Substitutions in a minibinder against UPF0102 protein HKN18_11740

Target, from Paracoccaceae (possibly a single domain of the protein): MTGLANYHNGLAAEDAVELHYKRAGIEIFEERWRGAGGEIDLIGRDSDGLVFVEVKRSKTFARAAESLSRRQLSRIMLSAEDYVERMFPGQLVNMRIDLAMVDTSGQIKVLQNISIL

Starting binder, 76 residues: EDLEVPLRVRRGPGRSARLIARFRFDGNHYLLVIPFEAGDDDRAIDEADISFADASPSFQDALDQVRAAIRDVLRR

A model of the two together, with the target as the first chain:
Amino acid sequence: MTGLANYHNGLAAEDAVELHYKRAGIEIFEERWRGAGGEIDLIGRDSDGLVFVEVKRSKTFARAAESLSRRQLSRIMLSAEDYVERMFPGQLVNMRIDLAMVDTSGQIKVLQNISIL
Amino acid sequence: EDLEVPLRVRRGPGRSARLIARFRFDGNHYLLVIPFEAGDDDRAIDEADISFADASPSFQDALDQVRAAIRDVLRR
């Protein structure tokens, strides 16, 4: 039951974040996409390019931001490269990675463009 | 100013490979991933040229540096 409850809580946070992006005019068209570095929570597009979103739920935004490690960012980037290879091979794309944080009250804060280069 | 273009070639199963270019320009991140077979380097270069032709004129000087870096990595 613990794993199922956590699974449902993760879905609610991702759904809330997806709605948040939609309201900002950003189309989300992939959810829980599995790539070479693991799962990407949301993939979307704005007018500038692709947006790869990591969703973190925590009691505070500070704890959520602190939980994102360099290793996790590298895994997300590896899956983003995998996505671009499969969907946009040979095409130059603009991209970013965002951290979407959801607190226990359902408030959302986004740190944009946290990609490592 | 010279553009830093960290380029990688990653090998996959058999003779499969992919060229990965990630770079920053004007505050944005760009990604180019070109799958190719080892030994077919000209195809990878041609695909980059096609993609670069669609970019705006203001971007073309930076893309010349990316093209040069791609050729350098593939000639090794």
């Amino acid at each position: 039951m613990t794993g199922l409850a956590n699974y449902h809580n993760g879905l609610a946070a991702e759904d809330a974040v997806e709605l948040h992006y939609k309201r900002a005019g950003i189309e989300i068209f992939e959810e829980r996409w599995r790539g070479a570095g693991g799962e990407i929570d949301l993939i979307g597009r704005d007018s500038d390019g692709l947006v790869f979103v990591e969703v973190k739920r925590s009691k505070t935004f500070a704890r959520a931001a602190e939980s994102l490690s360099r290793r996790q960012l590298s895994r997300i980037m590896l899956s983003a490269e995998d996505y671009v290879e499969r969907m946009f091979p040979g095409q130059l794309v603009n991209m970013r990675i965002d951290l979407a944080m959801v607190d226990t009250s359902g408030q959302i804060k986004v740190l944009q463009n946290i990609s490592i280069l | 100013e010279d553009l830093e273009v960290p380029l990688r070639v990653r090998r996959g199963p058999g003779r499969s490979a992919r060229l990965i270019a990630r770079f920053r320009f004007d505050g944005n991140h760009y990604l180019l991933v070109i799958p190719f077979e080892a030994g077919d380097d000209d195809r990878a270069i041609d695909e980059a040229d096609i993609s670069f032709a669609d970019a705006s004129p203001s971007f073309q000087d930076a893309l010349d540096q990316v093209r040069a870096a791609i050729r350098d990595v593939l000639r090794r």

The site combined a target strand (V93 to M95), the loop before it (P89 to L92), a helix face (M77, E81, V84, E85) and the C-terminal tail (N113 to L117). The binder's third strand ran alongside the target strand, with H29, L31 and V33 making backbone hydrogen bonds to target M95, V93 and G90. Binder R8 and R22 formed salt bridges with target E81, and binder R18 with target E85. Several hydrophobic binder side chains gathered around target L92.

All structures and binding effects described here were computed, not measured. Every substitution was made in the binder, on the running best.

1. The H29S mutant's predicted binding paralleled that of the starting design. In the third strand, histidine had rested against target M95 and S115 and hydrogen-bonded to N113. Serine kept only the backbone bond to M95, which suggested that the imidazole contacts added little net benefit. H29 was retained.

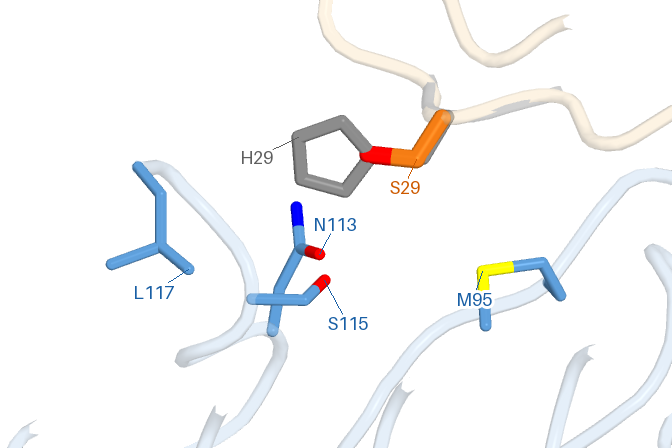
H29S near target M95, N113, S115 and L117, with the old side chain in gray, the new one in orange and target residues in blue. Throughout, dashed lines are the polar contacts of just the one model drawn; the discussion ignores those that don't recur across predictions.

2. Predicted affinity after R24I+Y30H: greatly reduced. R24, in the second strand, had contacted target L117, while Y30, in the third, had lain against target L92 and N94. The mutant could not be placed reliably on the target, so its contacts were unknown. Removing the charge at 24, shrinking the ring at 30, or both could have been responsible. Neither substitution was kept.

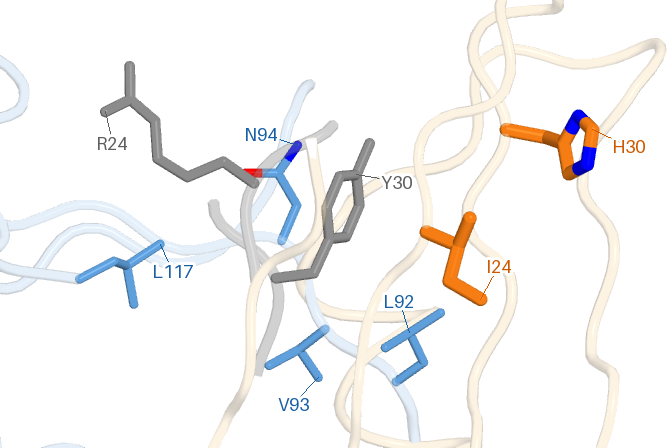
R24I+Y30H superimposed on the earlier design's pose, with target L92, V93, N94 and L117.

3. Following R24W, modelled affinity was maintained relative to the running best. Tryptophan exchanged the contact with target L117 for packing against N113 and I116, while binder F52 and F59 lost touch with target L92. Position 24 apparently did not need a positive charge, at least when a large ring could lie along the tail. R24 stayed.

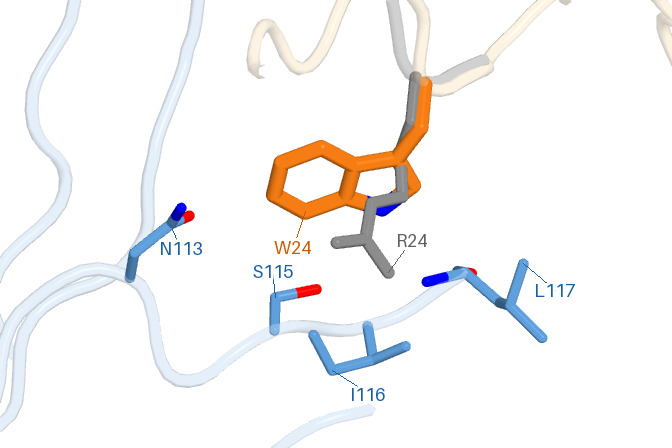
R24W with target N113, S115, I116 and L117.

4. Entry for P6A+H29M. Predicted verdict: improved binder. In the first strand, proline had made no steady contact, and alanine just grazed target L117. M29 kept the backbone bond to target M95 and the packing on M95 and S115, gave up the bond to N113, and reached I116 and L117. The target tail also gained a contact from binder E4 at L117, and hydrogen bonds from binder R24 to the S115 backbone and from the binder G27 backbone to N113. Binder N28 loosened from target N94, as did Y30 and F59 from target L92. A flexible, nonpolar methionine plausibly suited the tail, and removing proline may have regularized the strand, but the two effects were not separated. Both substitutions were carried forward.

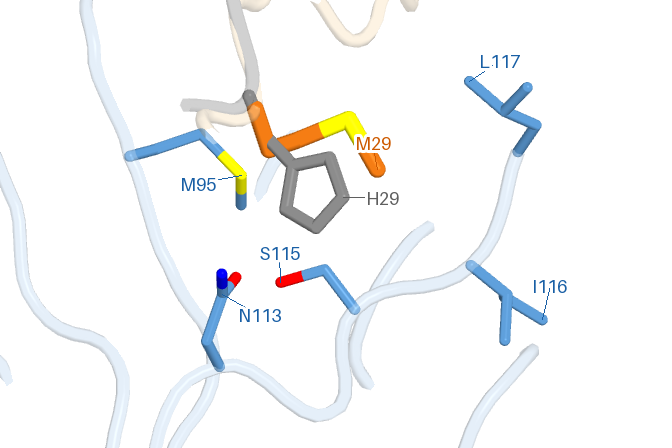
H29M with target M95, N113, S115, I116 and L117.

5. The Y30R mutant's computed binding fell far below that of the running best. Tyrosine had packed against target N94, whereas with arginine no dependable binding pose emerged. This single substitution showed that position 30 mattered on its own. The loss seemed large for so modest a contact, so the ring may also have supported the binder's pairing strand. Y30 was retained.

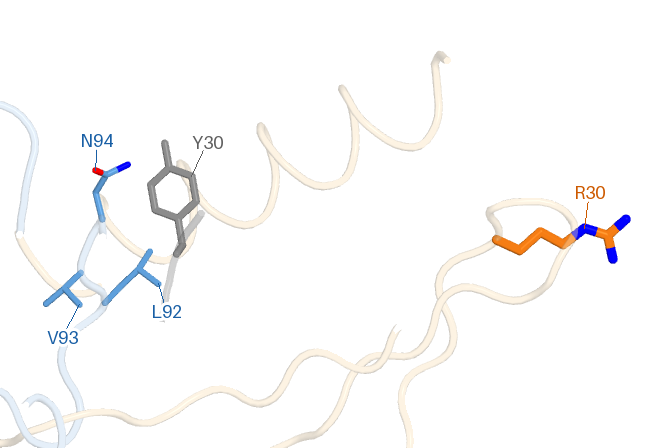
Y30R superimposed on the earlier design's pose, with target L92, V93 and N94.

6. Expected affinity after E47R: improved. In the binder's first helix, glutamate had made no steady target contact, and arginine only brushed target G90. Elsewhere, binder R10 gained a salt bridge to target E81, and binder F52 lost a contact with target N94. Direct contact at 47 explained little, although the charge reversal may have made the binder more complementary to an acidic site. E47R joined the running best.

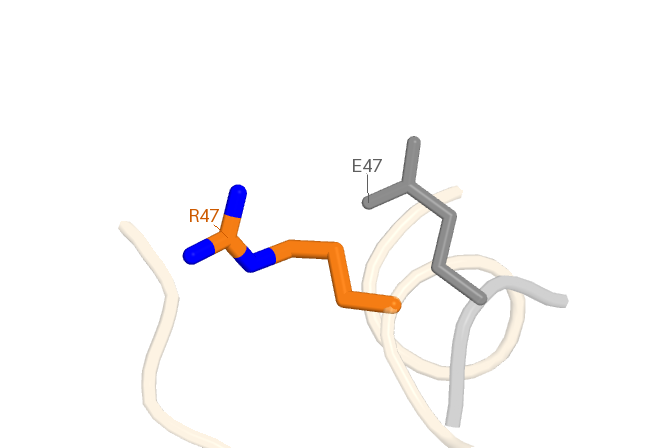
E47R, with no target residue near enough to be drawn.

7. Following R22K+L32N, predicted affinity decreased relative to the running best. In the second strand, lysine preserved the salt bridge to target E81 and the packing on M77 and L117, but not arginine's hydrogen bond to the I116 backbone. In the third strand, asparagine stayed against target G90, Q91 and L92 and added a bond to the Q91 backbone. Binder R10 reached target L78, but binder R8 lost its bridge to E81 and binder D49 its backbone bond to G90. Placing a polar amide beside target L92 may have cost more than the new bond returned, though the lysine could also have contributed. The pair was discarded.

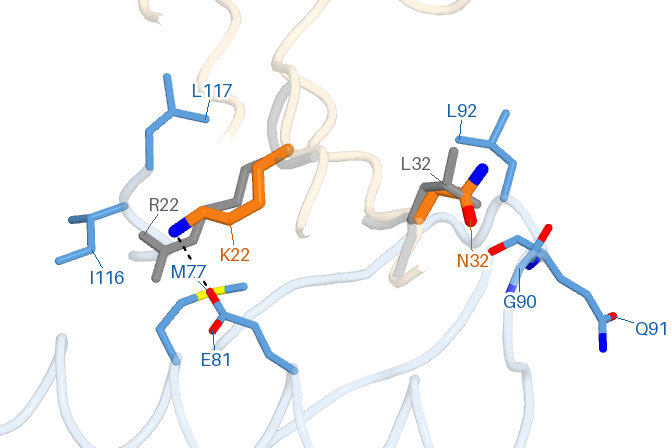
R22K+L32N with target M77, E81, G90, Q91, L92, I116 and L117.

8. Entry for N28R. Modelled verdict: equivalent binder. At the start of the third strand, asparagine had only skimmed target N94. Arginine formed a salt bridge with target D48, and the binder M29 backbone gained a hydrogen bond to N94. The cost of desolvating and ordering a long charged side chain may have cancelled the gain. N28 stayed.

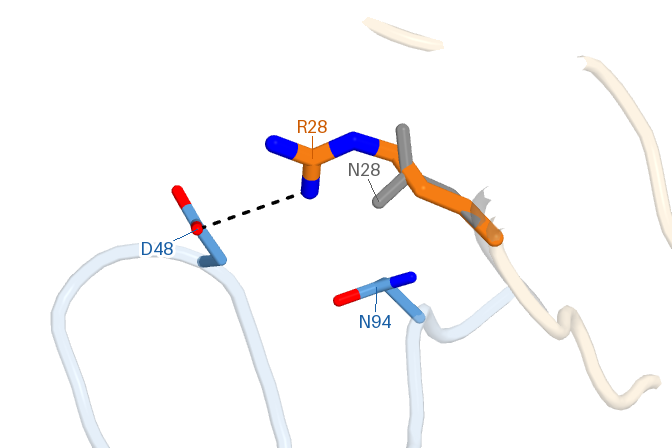
N28R with target D48 and N94.

9. The I20V mutant's predicted binding matched the running best. Valine, one carbon smaller, still met target E81 from the second strand, so the extra bulk of isoleucine appeared unnecessary. Binder R8 lost its salt bridge to E81 without evident cost, perhaps because binder R10 and R22 still paired with that glutamate. I20 was retained.

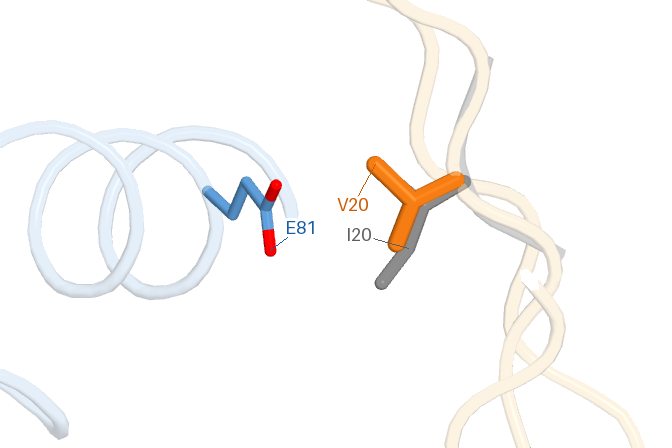
I20V with target E81.

10. Computed affinity after R8Y+I34T: sharply reduced. In the first strand, tyrosine replaced the salt bridge to target E81 with a hydrogen bond and packing. Position 34, in the third strand, made only glancing contact with target G90 before and after. Binder V33 came off target E81, and binder D49 lost its backbone bond to G90. New contacts from binder R10, R18 and L31 to target L78, D82 and M95, respectively, did not compensate. Since mutant 9 had tolerated losing the R8 bridge, that alone was an unlikely explanation. Removing the charge altogether, or weakening the strand's hydrophobic support at 34, remained possible causes. Neither substitution was kept.

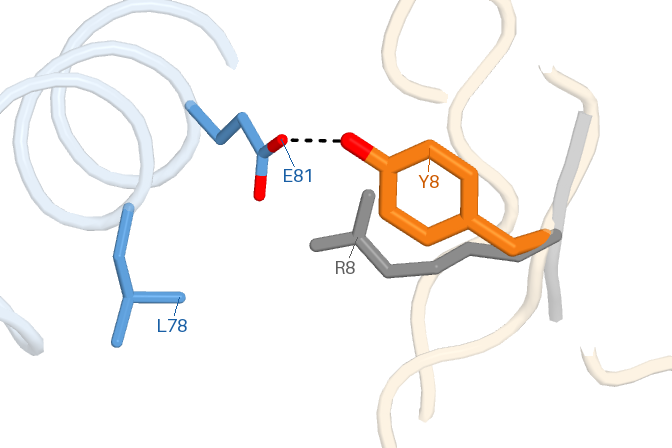
R8Y with target L78 and E81.

11. Following A6F, expected affinity held at the level of the running best. Alanine by now packed against target L117, and phenylalanine did the same, while binder R22 lost its hydrogen bond to the target I116 backbone. The larger side chain found no additional partner. A6 stayed.

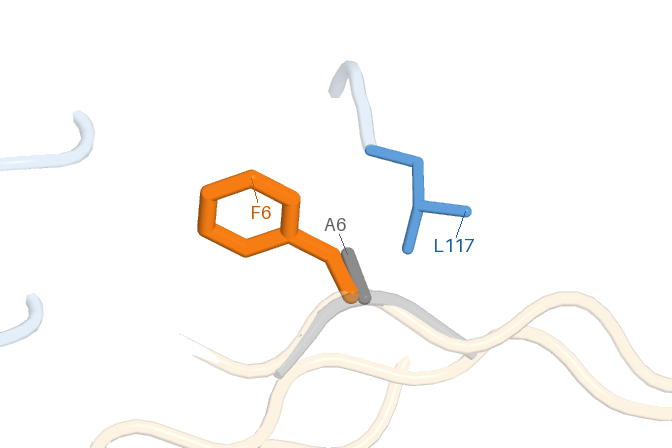
A6F with target L117.

12. Entry for Y30S+R47Y. Predicted verdict: severely impaired binder. Serine hydrogen-bonded to target N94, where tyrosine had packed, and touched L92. Y47 lost arginine's marginal contact with target G90. Binder R24, L31 and V73 gained contacts with target L117, M95 and L92, respectively, but the backbone bond from binder D49 to G90 disappeared. Mutants 5 and 6 made both the lost ring and the lost charge plausible causes, in unknown proportions. The pair was discarded.

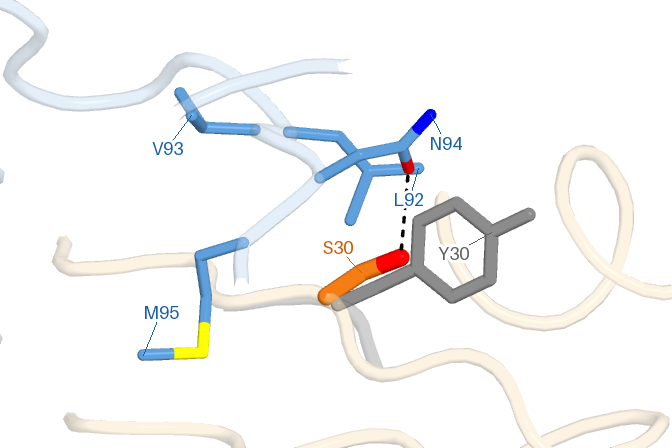
Y30S with target L92, V93, N94 and M95.

13. The M29R mutant's modelled binding paralleled the running best. Arginine kept the backbone bond to target M95 and the contacts with S115 and L117. It traded packing on M95 and I116 for contact with N113 and hydrogen bonds to N113 and S115. Binder R22 and R24 lost their holds on the tail. Polar contacts apparently could stand in for nonpolar ones here, so length and flexibility may have mattered more than hydrophobicity. M29 was retained.

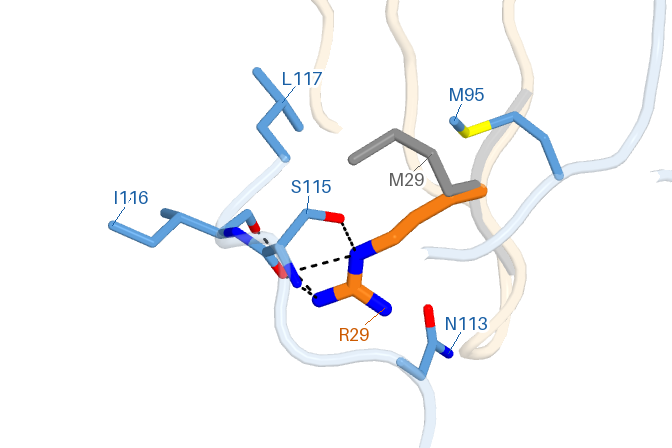
M29R with target M95, N113, S115, I116 and L117.

14. Predicted affinity after A6V: essentially unchanged. Like alanine and phenylalanine, valine rested on target L117, suggesting little size preference at this position. Binder R22 lost its bond to the target I116 backbone, and binder R10 its bridge to target E81. That bridge was therefore a doubtful explanation for the gain in mutant 6. A6 stayed.

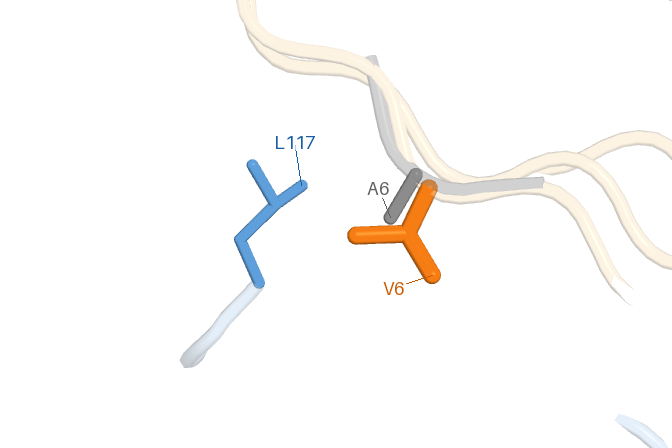
A6V with target L117.

15. Following F23M, computed affinity was maintained relative to the running best. In the second strand, phenylalanine had packed against target L92, whereas methionine scarcely reached L117. Binder Y30 gained contact with target V93, and binder L31 with target A80 and M95, while binder A6, R22 and M29 each gave up some contact with the tail. The gains and losses may have offset one another. F23 was retained.

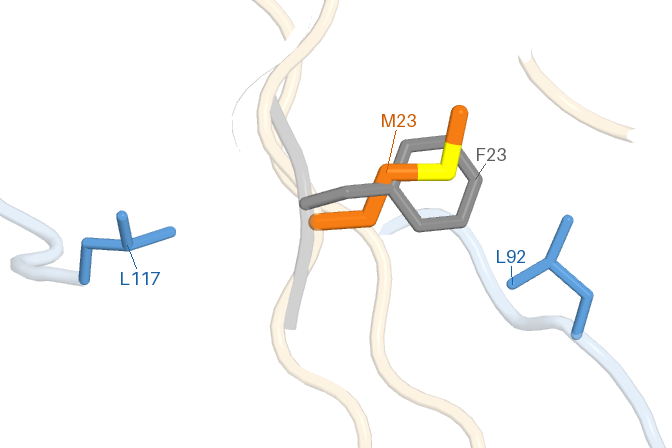
F23M with target L92 and L117.

16. Entry for M29W+L31V. Predicted verdict: strongly impaired binder. Both third-strand positions kept their backbone bonds, to target M95 and V93. Tryptophan added hydrogen bonds to target S115 and, through its backbone, N94, but no longer packed on I116 or L117. Valine touched target M95 and lost leucine's reach to E81 and V84. Binder A6 and R22 also left target L117, and binder R10 lost its bridge to E81. A rigid indole may have displaced the tail, or the shorter valine may have left a gap against the helix. Neither was tested alone, and neither was kept.

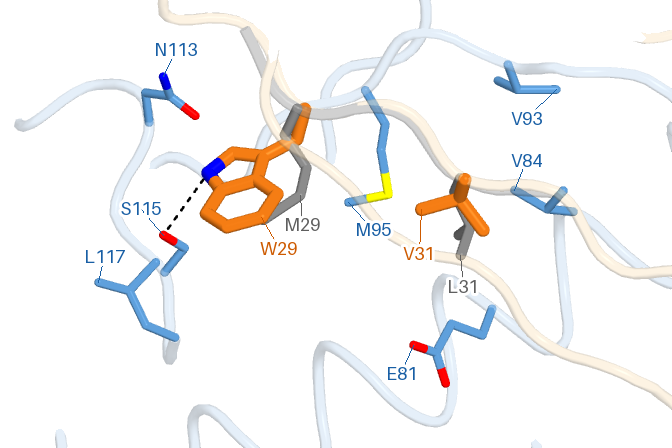
M29W+L31V with target E81, V84, V93, M95, N113, S115 and L117.

The best design overall was P6A+H29M+E47R. It was predicted to bind far better than the starting design, with a confidently modelled interface.

Final sequence: EDLEVALRVRRGPGRSARLIARFRFDGNMYLLVIPFEAGDDDRAIDRADISFADASPSFQDALDQVRAAIRDVLRR

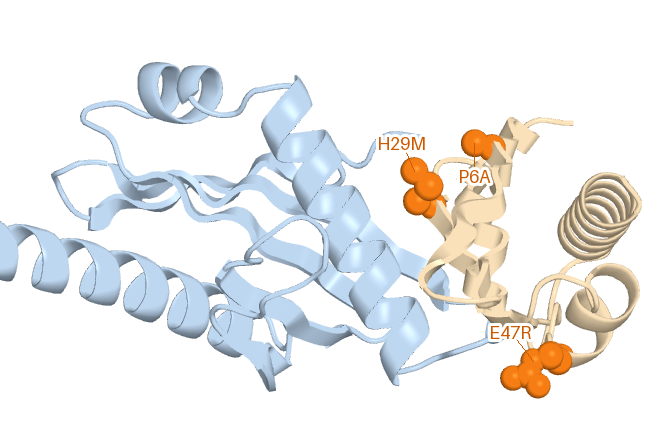
The whole final complex, with the target in pale blue, the binder in pale orange and the P6A+H29M+E47R side chains as orange spheres.

The predictions favored a binder that paired a strand with the target, through backbone bonds from positions 29, 31 and 33 to target M95, V93 and G90. Side chains along that strand carried much of the interface: tyrosine at 30 against target N94, aliphatic L31 and V33 against the target helix, and L32 against the loop around target L92. Binder D49 also bonded to the target G90 backbone, a link missing from several weaker mutants.

Around this core, the predictions favored arginines at 8, 10, 18 and 22 facing target E81 and E85, although the bridges from 8 and 10 could each be spared, and arginine over glutamate at 47. Near the target tail, they favored a long, flexible residue at 29 (methionine or arginine) together with alanine, valine or phenylalanine at 6. The single substitutions tried at 20, 23, 24 and 28 made little predicted difference.

The clearest change to avoid was replacing Y30, since every mutant lacking it was predicted to bind far worse. The paired substitutions R22K+L32N, R8Y+I34T and M29W+L31V were also disfavored, without either member being singled out. An added hydrogen bond or salt bridge was not in itself enough to raise predicted affinity.